The target is the scorpine-like peptide Ev37 from Euscorpiops validus.

Target sequence: GLINEKKVQQYLDEKLPNGVVKGALKSLVHKAAKNQNLCAFNVDTVGMCDADCKRQGKAKGVCHGTKCKCDVELSYKK

Starting minibinder sequence: GPTFDSLDELIAYARREHRRFMREFNRRNAGNQRKQQVMANFAGQLLEPWIRGARRSGESTKELLKLFRLLMIFFRFVAEHMN

Folding the sequences together gives this model.
Amino acid sequence: GLINEKKVQQYLDEKLPNGVVKGALKSLVHKAAKNQNLCAFNVDTVGMCDADCKRQGKAKGVCHGTKCKCDVELSYKK
Amino acid sequence: GPTFDSLDELIAYARREHRRFMREFNRRNAGNQRKQQVMANFAGQLLEPWIRGARRSGESTKELLKLFRLLMIFFRFVAEHMN
């Protein structure tokens, strides 16, 4: 992904003392980097969320906040 | 450096500095909308917990400013090392 998580996590390991703060920040960084930021405020501005889901073999992608969710089906069947 | 009479003034400063960082980043990465979106979401996901923590901490605005400056240095590192 665009966030170089390996270098970022290494930087945090070098600059921060071990403890709850370091662990929490590393977890937030991992979550943010994993999210790939295909979405901003419920908006799939450039179609990257939809394209990413289709690349994975899903029907479509839709942004819910900053999260890209695949195969969001709003119609219901019994 | 700057001093603040209240926590709300510090938070407003932090939000202003974050917006300044993003304007510069977006300018340097003009034409790369995906990179702009990725950095905006990454920085936002980290700034908001810092703000919530600052409101709850009881720390002085001077100490919170030091932590914020470390966060901004971190954002610059992330930006400089993007793929």

However plausible they look, the structures and binding effects described here are computed predictions, not measurements.

The predicted outcome of Q33R, V38F, L46G and H81I is a loss of binding relative to the starting design, which remains the baseline. Neither protein can be placed reliably on the target, so contacts cannot explain the difference.

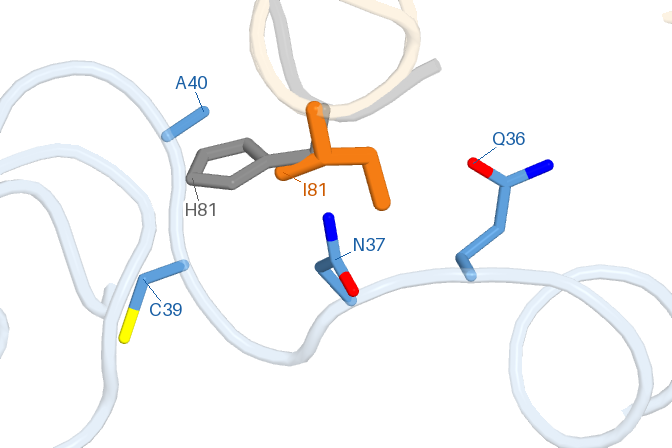
H81I is shown near target Gln36, Asn37, Cys39 and Ala40, with the old binder overlaid on the new pose, the old side chain gray, the new one orange and target residues blue. Throughout, dashed lines are the polar contacts of just the one model drawn; some don't hold up in repeat predictions, and the text doesn't count them.

Against the target, the L7A, V38F, Q45E and F75V form is predicted to perform on a par with the baseline. Binder Phe38, in helix 2, rests against target Leu2, Ile3, Ala32 and Gln36, while Glu45 only grazes target Leu28 and Lys67. Binder Ala7 in helix 1 and Val75 in helix 3 make no consistent contact. The mutant is not kept.

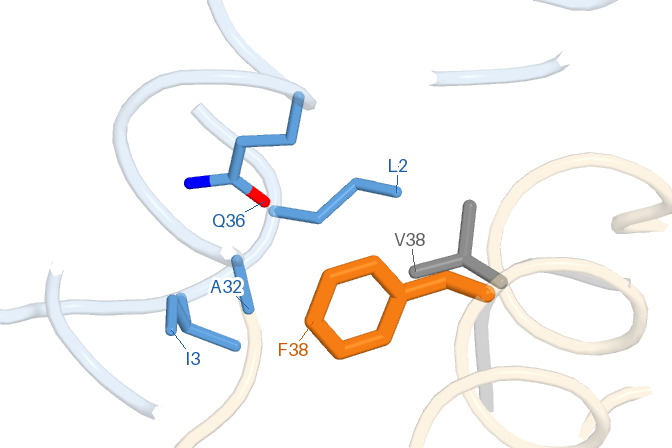
V38F is shown with target Leu2, Ile3, Ala32 and Gln36, with the old binder overlaid.

What is modeled next is V38F with P49I and G53H, and it appears to enhance binding greatly. Where the baseline has no dependable placement, Phe38 now meets target Leu2, Ile3 and Ala32, Ile49 meets target Ala24, and His53 meets target Val21. Larger side chains plausibly cover this nonpolar surface better, and replacing proline and glycine may also steady helix 2. No single change can be credited, and all three enter the baseline.

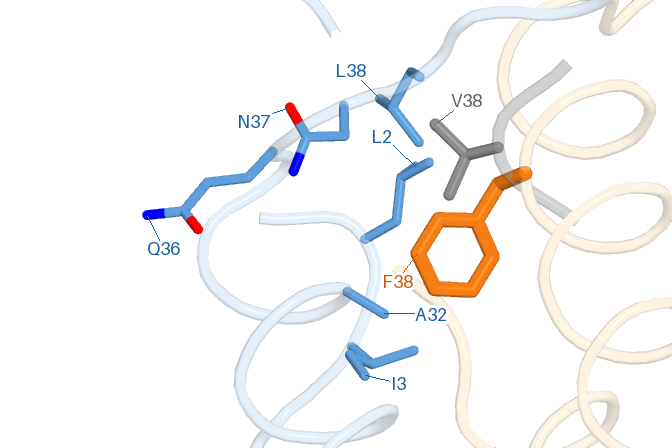
V38F is shown with target Leu2, Ile3, Ala32 and Gln36 to Leu38.

The computed outcome of L70A with M82F is a loss of binding. In helix 3, Leu70 lies against target Pro17, whereas the shorter alanine only brushes target Leu16. Phe82, in the binder's terminal loop, engages target Leu2 and Ile3 more fully than methionine does, and binder Arg34 and Gln37 gain polar contacts, but His81 leaves target Lys7. The lost packing may outweigh these gains, and the baseline stands.

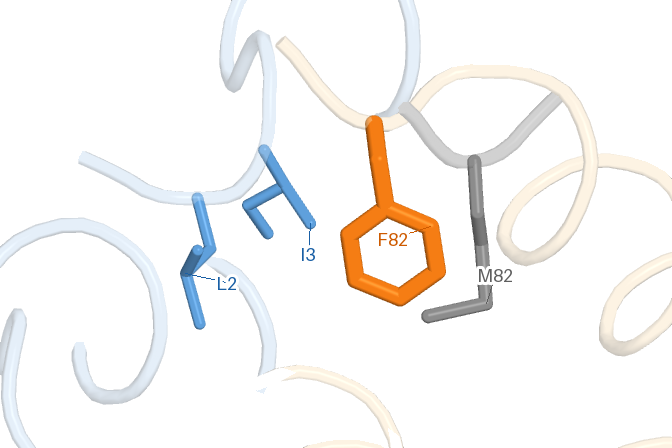
M82F is shown with target Leu2 and Ile3.

The Q45M and F77W form is expected to perform better than the baseline, and replaces it. Position 45 still touches target Leu28, and position 77, in helix 3, still lies against target Lys7, Val8 and Tyr11. Binder Val78 and His81 lose their contacts with target Val8 and Lys7, respectively. The broader tryptophan ring may cover this helical patch more fully, although the mutant does not separate the two changes.

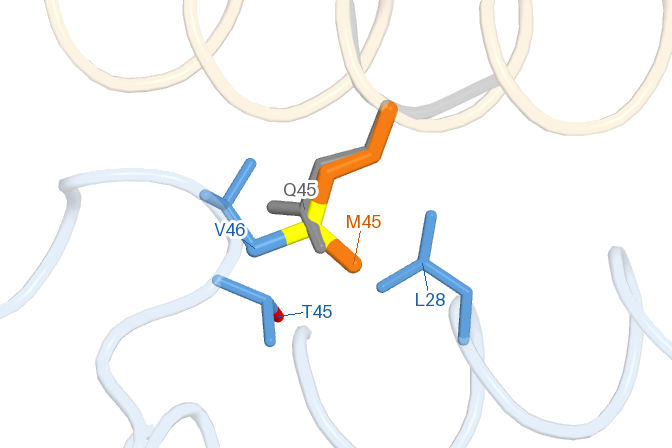
Q45M is shown with target Leu28, Thr45 and Val46, with the old binder overlaid.

Modeled together, Q33W, F38M, N41M and W77F appear to impair binding severely and are not retained. In the baseline, Phe38 contacts target Leu2, Ile3, Ala32 and Met48, Asn41 contacts target Val46 and Met48, and Gln33 has no regular partner. The mutant has no reliable placement. Removing the ring at 38 while shrinking the one at 77 may weaken two anchors at once.

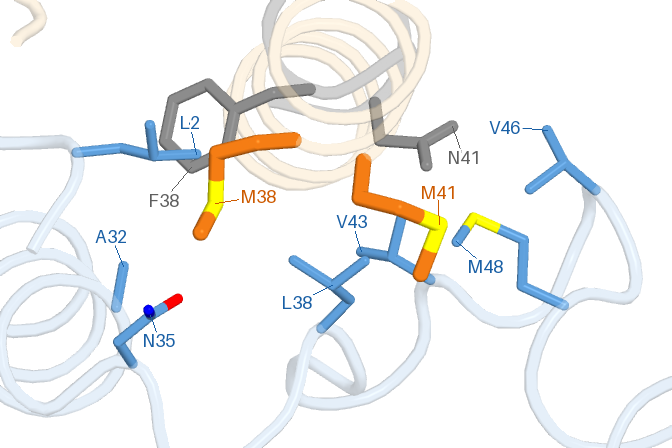
N41M and F38M are shown with target residues including Leu2, Ala32, Val46 and Met48.

The predicted outcome of Q37G with M45Y is weaker binding, so the baseline is unchanged. Tyr45 keeps the contact with target Leu28, and Gly37 skims target Ala40 and Thr45, but the binder shifts. Its Arg34 gains hydrogen bonds to target Asn37, while Arg34 and Met82 leave target Leu2 and Phe42 leaves target Ala32. A bulky ring or a more flexible helix could be displacing this nonpolar packing.

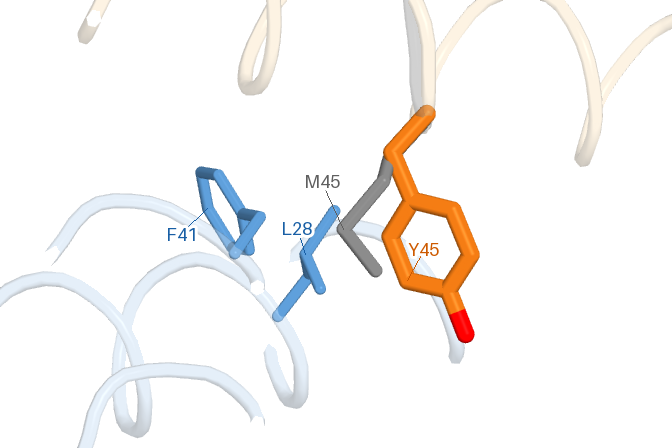
M45Y is shown with target Leu28 and Phe41, with the old binder overlaid.

Against the target, the I73L and W77F form is predicted to perform worse than the baseline. Position 73 remains at the fringe of target Tyr11, and Phe77 reaches the same target residues as tryptophan. Contacts are even added elsewhere, including a hydrogen bond from binder Gln37 to target Thr45, so the contacts do not explain the decline. The smaller ring is one possible cause, and neither change is kept.

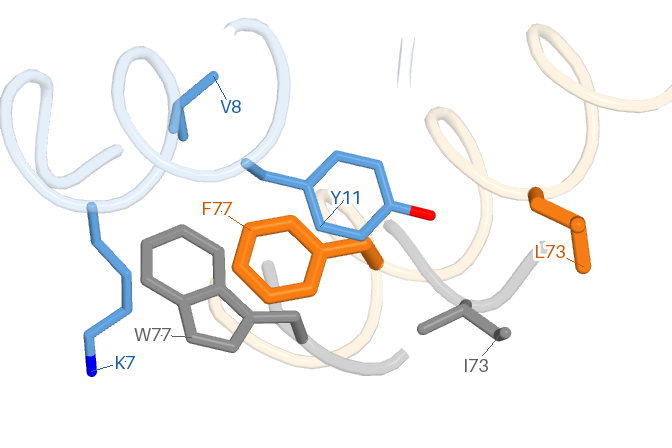
W77F and I73L are shown with target Lys7, Val8 and Tyr11.

What is modeled in this case is Q37R with W77F, and it appears to impair binding greatly. Phe77 again retains target Lys7, Val8 and Tyr11. Binder Gln37 has no consistent partner, but the arginine replacing it lies against target Arg55, bringing two positive charges together. Repulsion in this pose may add to any cost of the smaller ring. The mutant is set aside.

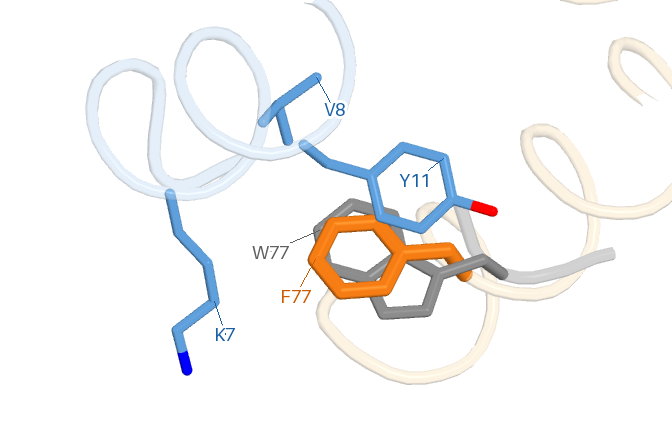
W77F is shown with target Lys7, Val8 and Tyr11.

The computed outcome of H53I, W77I and M82L is no real change in binding, and the baseline stays. The binder shifts, with Ile77 giving up target Lys7 but adding Leu12 and Lys15, and Leu82 adding target Ile3. Position 53 loses target Val21, and binder Phe42 trades target Val29 and Ala32 for Phe41 and Met48. One set of largely nonpolar contacts seems to substitute for another, so tryptophan is not the only workable residue at 77.

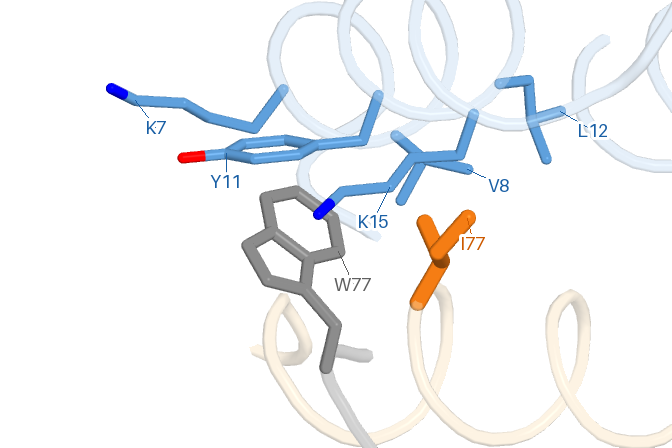
W77I is shown with target Lys7, Val8, Tyr11, Leu12 and Lys15.

The Q33P, Q37R, M45Q and T61L form is predicted to perform slightly better than the baseline, and all four changes carry forward. The restored Gln45 keeps target Leu28 and adds target Ala40. Binder positions 33, 37 and 61 have no lasting contact before or after, so Arg37 shows no steady approach to target Arg55 here. The source of the small gain is unclear.

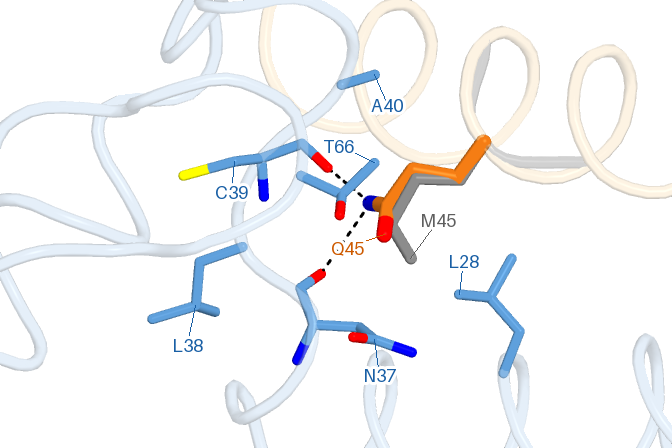
M45Q is shown with target Leu28, Asn37 to Ala40 and Thr66, with the old binder overlaid.

When F38R, N41I, F42W and W77Y are modeled, binding appears to fall sharply, and no pose is well defined. Binder Asn41 is peripheral in the baseline, but the other changes alter three aromatic contacts. Arginine puts a charge where Phe38 meets nonpolar target Leu2, Ile3 and Ala32, and tryptophan may be too large where Phe42 meets target Val29 and Ala32. None of the changes is kept.

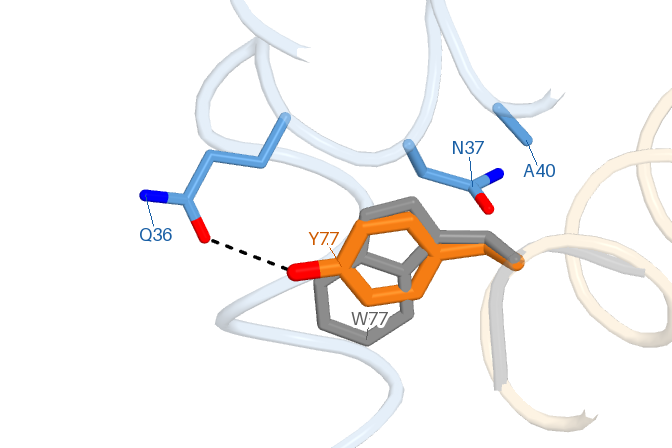
W77Y is shown near target Gln36, Asn37 and Ala40, with the old binder overlaid.

The predicted outcome of F42V, Q45K, L46D and E48I is a large loss of binding, with no trustworthy placement. In the baseline, Phe42, Gln45 and Leu46 together cover target Leu25, Leu28, Val29 and Ala32, while binder Glu48 has no regular partner. Removing a ring and setting two charges against this hydrophobic helix face is probably costly, since charged groups resist leaving water. The baseline is retained.

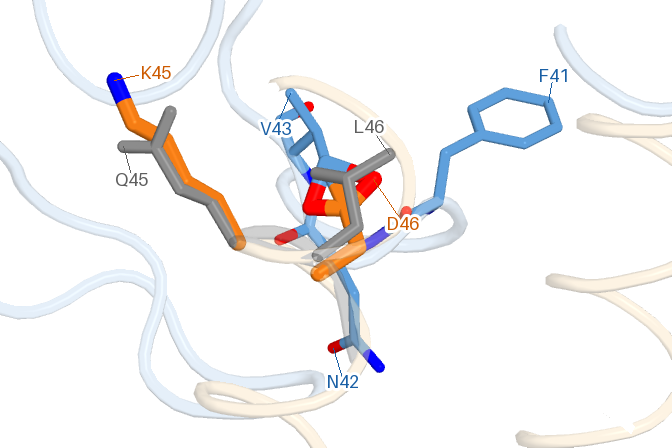
L46D and Q45K are shown near target Phe41, Asn42 and Val43, with the old binder overlaid.

Against the target, the Q45E and F74L form is expected to perform far worse than the baseline and is dropped. Beforehand, Gln45 touches target Leu28 and Ala40, and Phe74 in helix 3 sits against target Val8, Tyr11 and Leu12. Afterward the binder's position is uncertain. A charge beside target Leu28, the loss of the aromatic ring, or both could be responsible.

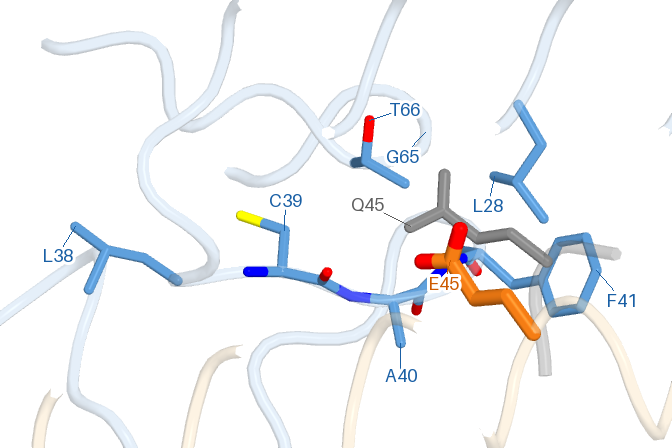
Q45E is shown with target Leu28, Leu38 to Phe41, Gly65 and Thr66.

What is modeled here is F38V, K62E, I73G and F74L, and the combination appears to impair binding severely. Val38 keeps target Leu2 and Ile3 but exchanges target Ala32 for Leu38, and Leu74 no longer reaches target Val8. Binder Phe42 loses target Ala32, Ile49 loses target Val21 and Leu25, and position 62 stays without a partner. New hydrogen bonds from the binder backbone at 73 and 74 to target Tyr11 apparently cannot repay the thinner packing, and the baseline holds.

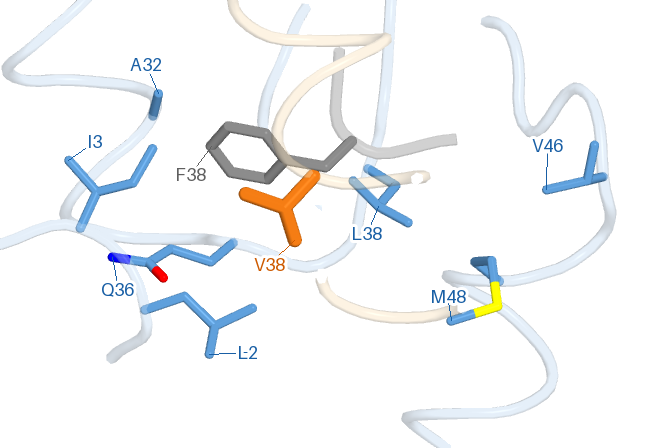
F38V is shown with target residues including Leu2, Ile3, Ala32 and Leu38.

The computed outcome of N41S with H53R is a large loss of binding, and neither change is adopted. Ser41 replaces the glancing contacts of asparagine with hydrogen bonds to target Asn37 and the backbone of target Cys39, while position 53 still touches target Val21. However, binder Leu46 loses target Leu28, and Ile49 loses target Val21 and Leu25. Polar gains at the edge again seem a poor exchange for central hydrophobic contact.

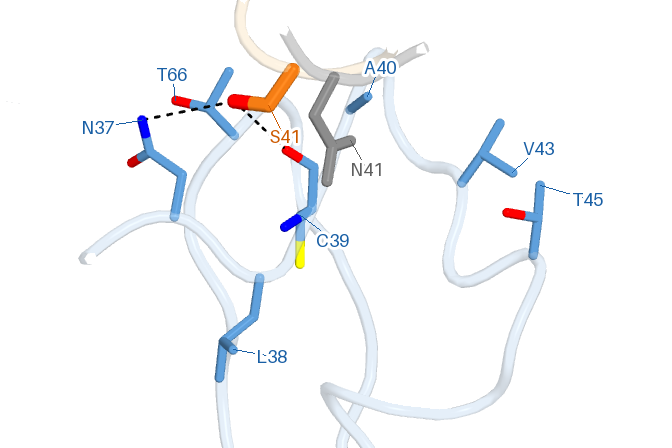
N41S is shown with target Asn37 to Ala40, Val43, Thr45 and Thr66.

The L46G form is predicted to perform better than the baseline and takes its place. Leu46 presses against target Leu25 and Leu28, whereas glycine hardly reaches them, and binder Phe42 gains contact with target Leu28. Because this change stands alone, the gain belongs to it. Removing the side chain may let the target helix settle closer to Phe42. The same change occurs in the first mutant, which fares worse than the start, so its benefit may depend on the surrounding sequence.

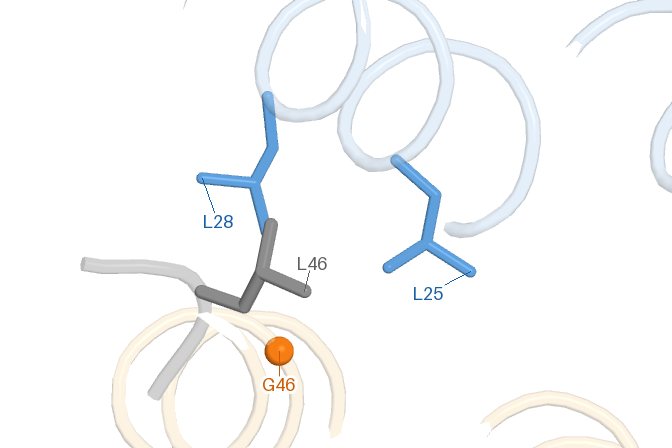
L46G is shown with target Leu25 and Leu28.

Modeled together, R37M, I49M and W77L appear to weaken binding greatly, leaving no dependable pose. In the baseline, Arg37 has no consistent contact, but Ile49 spans target Val21, Ala24, Leu25 and Leu28, and Trp77 covers target Lys7, Val8 and Tyr11. The replacements at 49 and 77 are still nonpolar, which suggests that shape matters as well as hydrophobicity. The mutant is not carried forward.

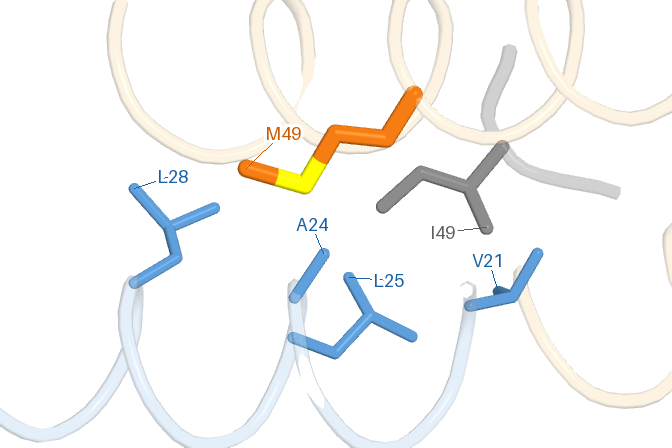
I49M is shown with target Val21, Ala24, Leu25 and Leu28.

The best design overall is the baseline established by L46G. It differs from the start by Q33P, Q37R, V38F, L46G, P49I, G53H and F77W, and it is predicted to bind far better, through a confidently modeled interface.

Its sequence is: GPTFDSLDELIAYARREHRRFMREFNRRNAGNPRKQRFMANFAGQGLEIWIRHARRSGESLKELLKLFRLLMIFFRWVAEHMN

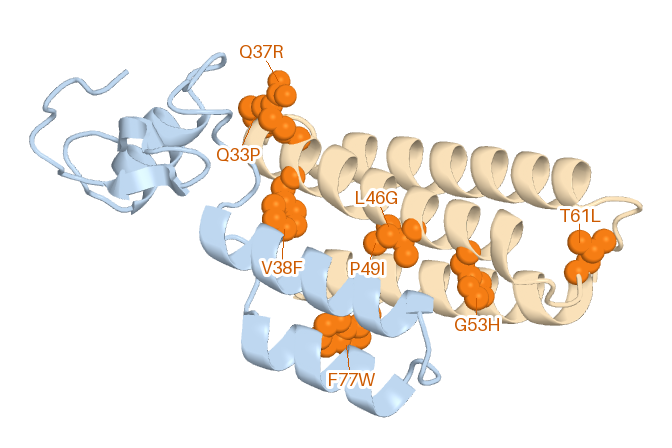
The whole final complex is shown with the target pale blue, the binder pale orange and the side chains that differ from the start as orange spheres.

The predictions favor a binder that covers the nonpolar faces of the Ev37 helices and the target's N-terminal Leu2 and Ile3. On helix 2, this means phenylalanine at 38 against target Leu2, Ile3 and Ala32, phenylalanine at 42 against target Leu28, Val29 and Ala32, and a branched isoleucine at 49 against target Val21, Ala24, Leu25 and Leu28. Histidine at 53 borders target Val21, and position 45 accepts a flexible, uncharged glutamine or methionine. At 46, glycine is favored over leucine, the only preference that rests on an isolated change.

On helix 3, the predictions favor phenylalanine at 74 and tryptophan at 77 around target Val8 and Tyr11, although isoleucine at 77 is tolerated in one shifted pose. Binder leucines 67, 70 and 71 cover target Pro17, Val21 and Leu25, and binder Arg34, Met82 and Asn83 gather around target Leu2. The models generally disfavor mutants that put a charge at binder positions 38, 45 or 46, shrink the aromatic anchors, or bring a positive side chain against target Arg55. They also disfavor gaining peripheral hydrogen bonds at the expense of hydrophobic packing.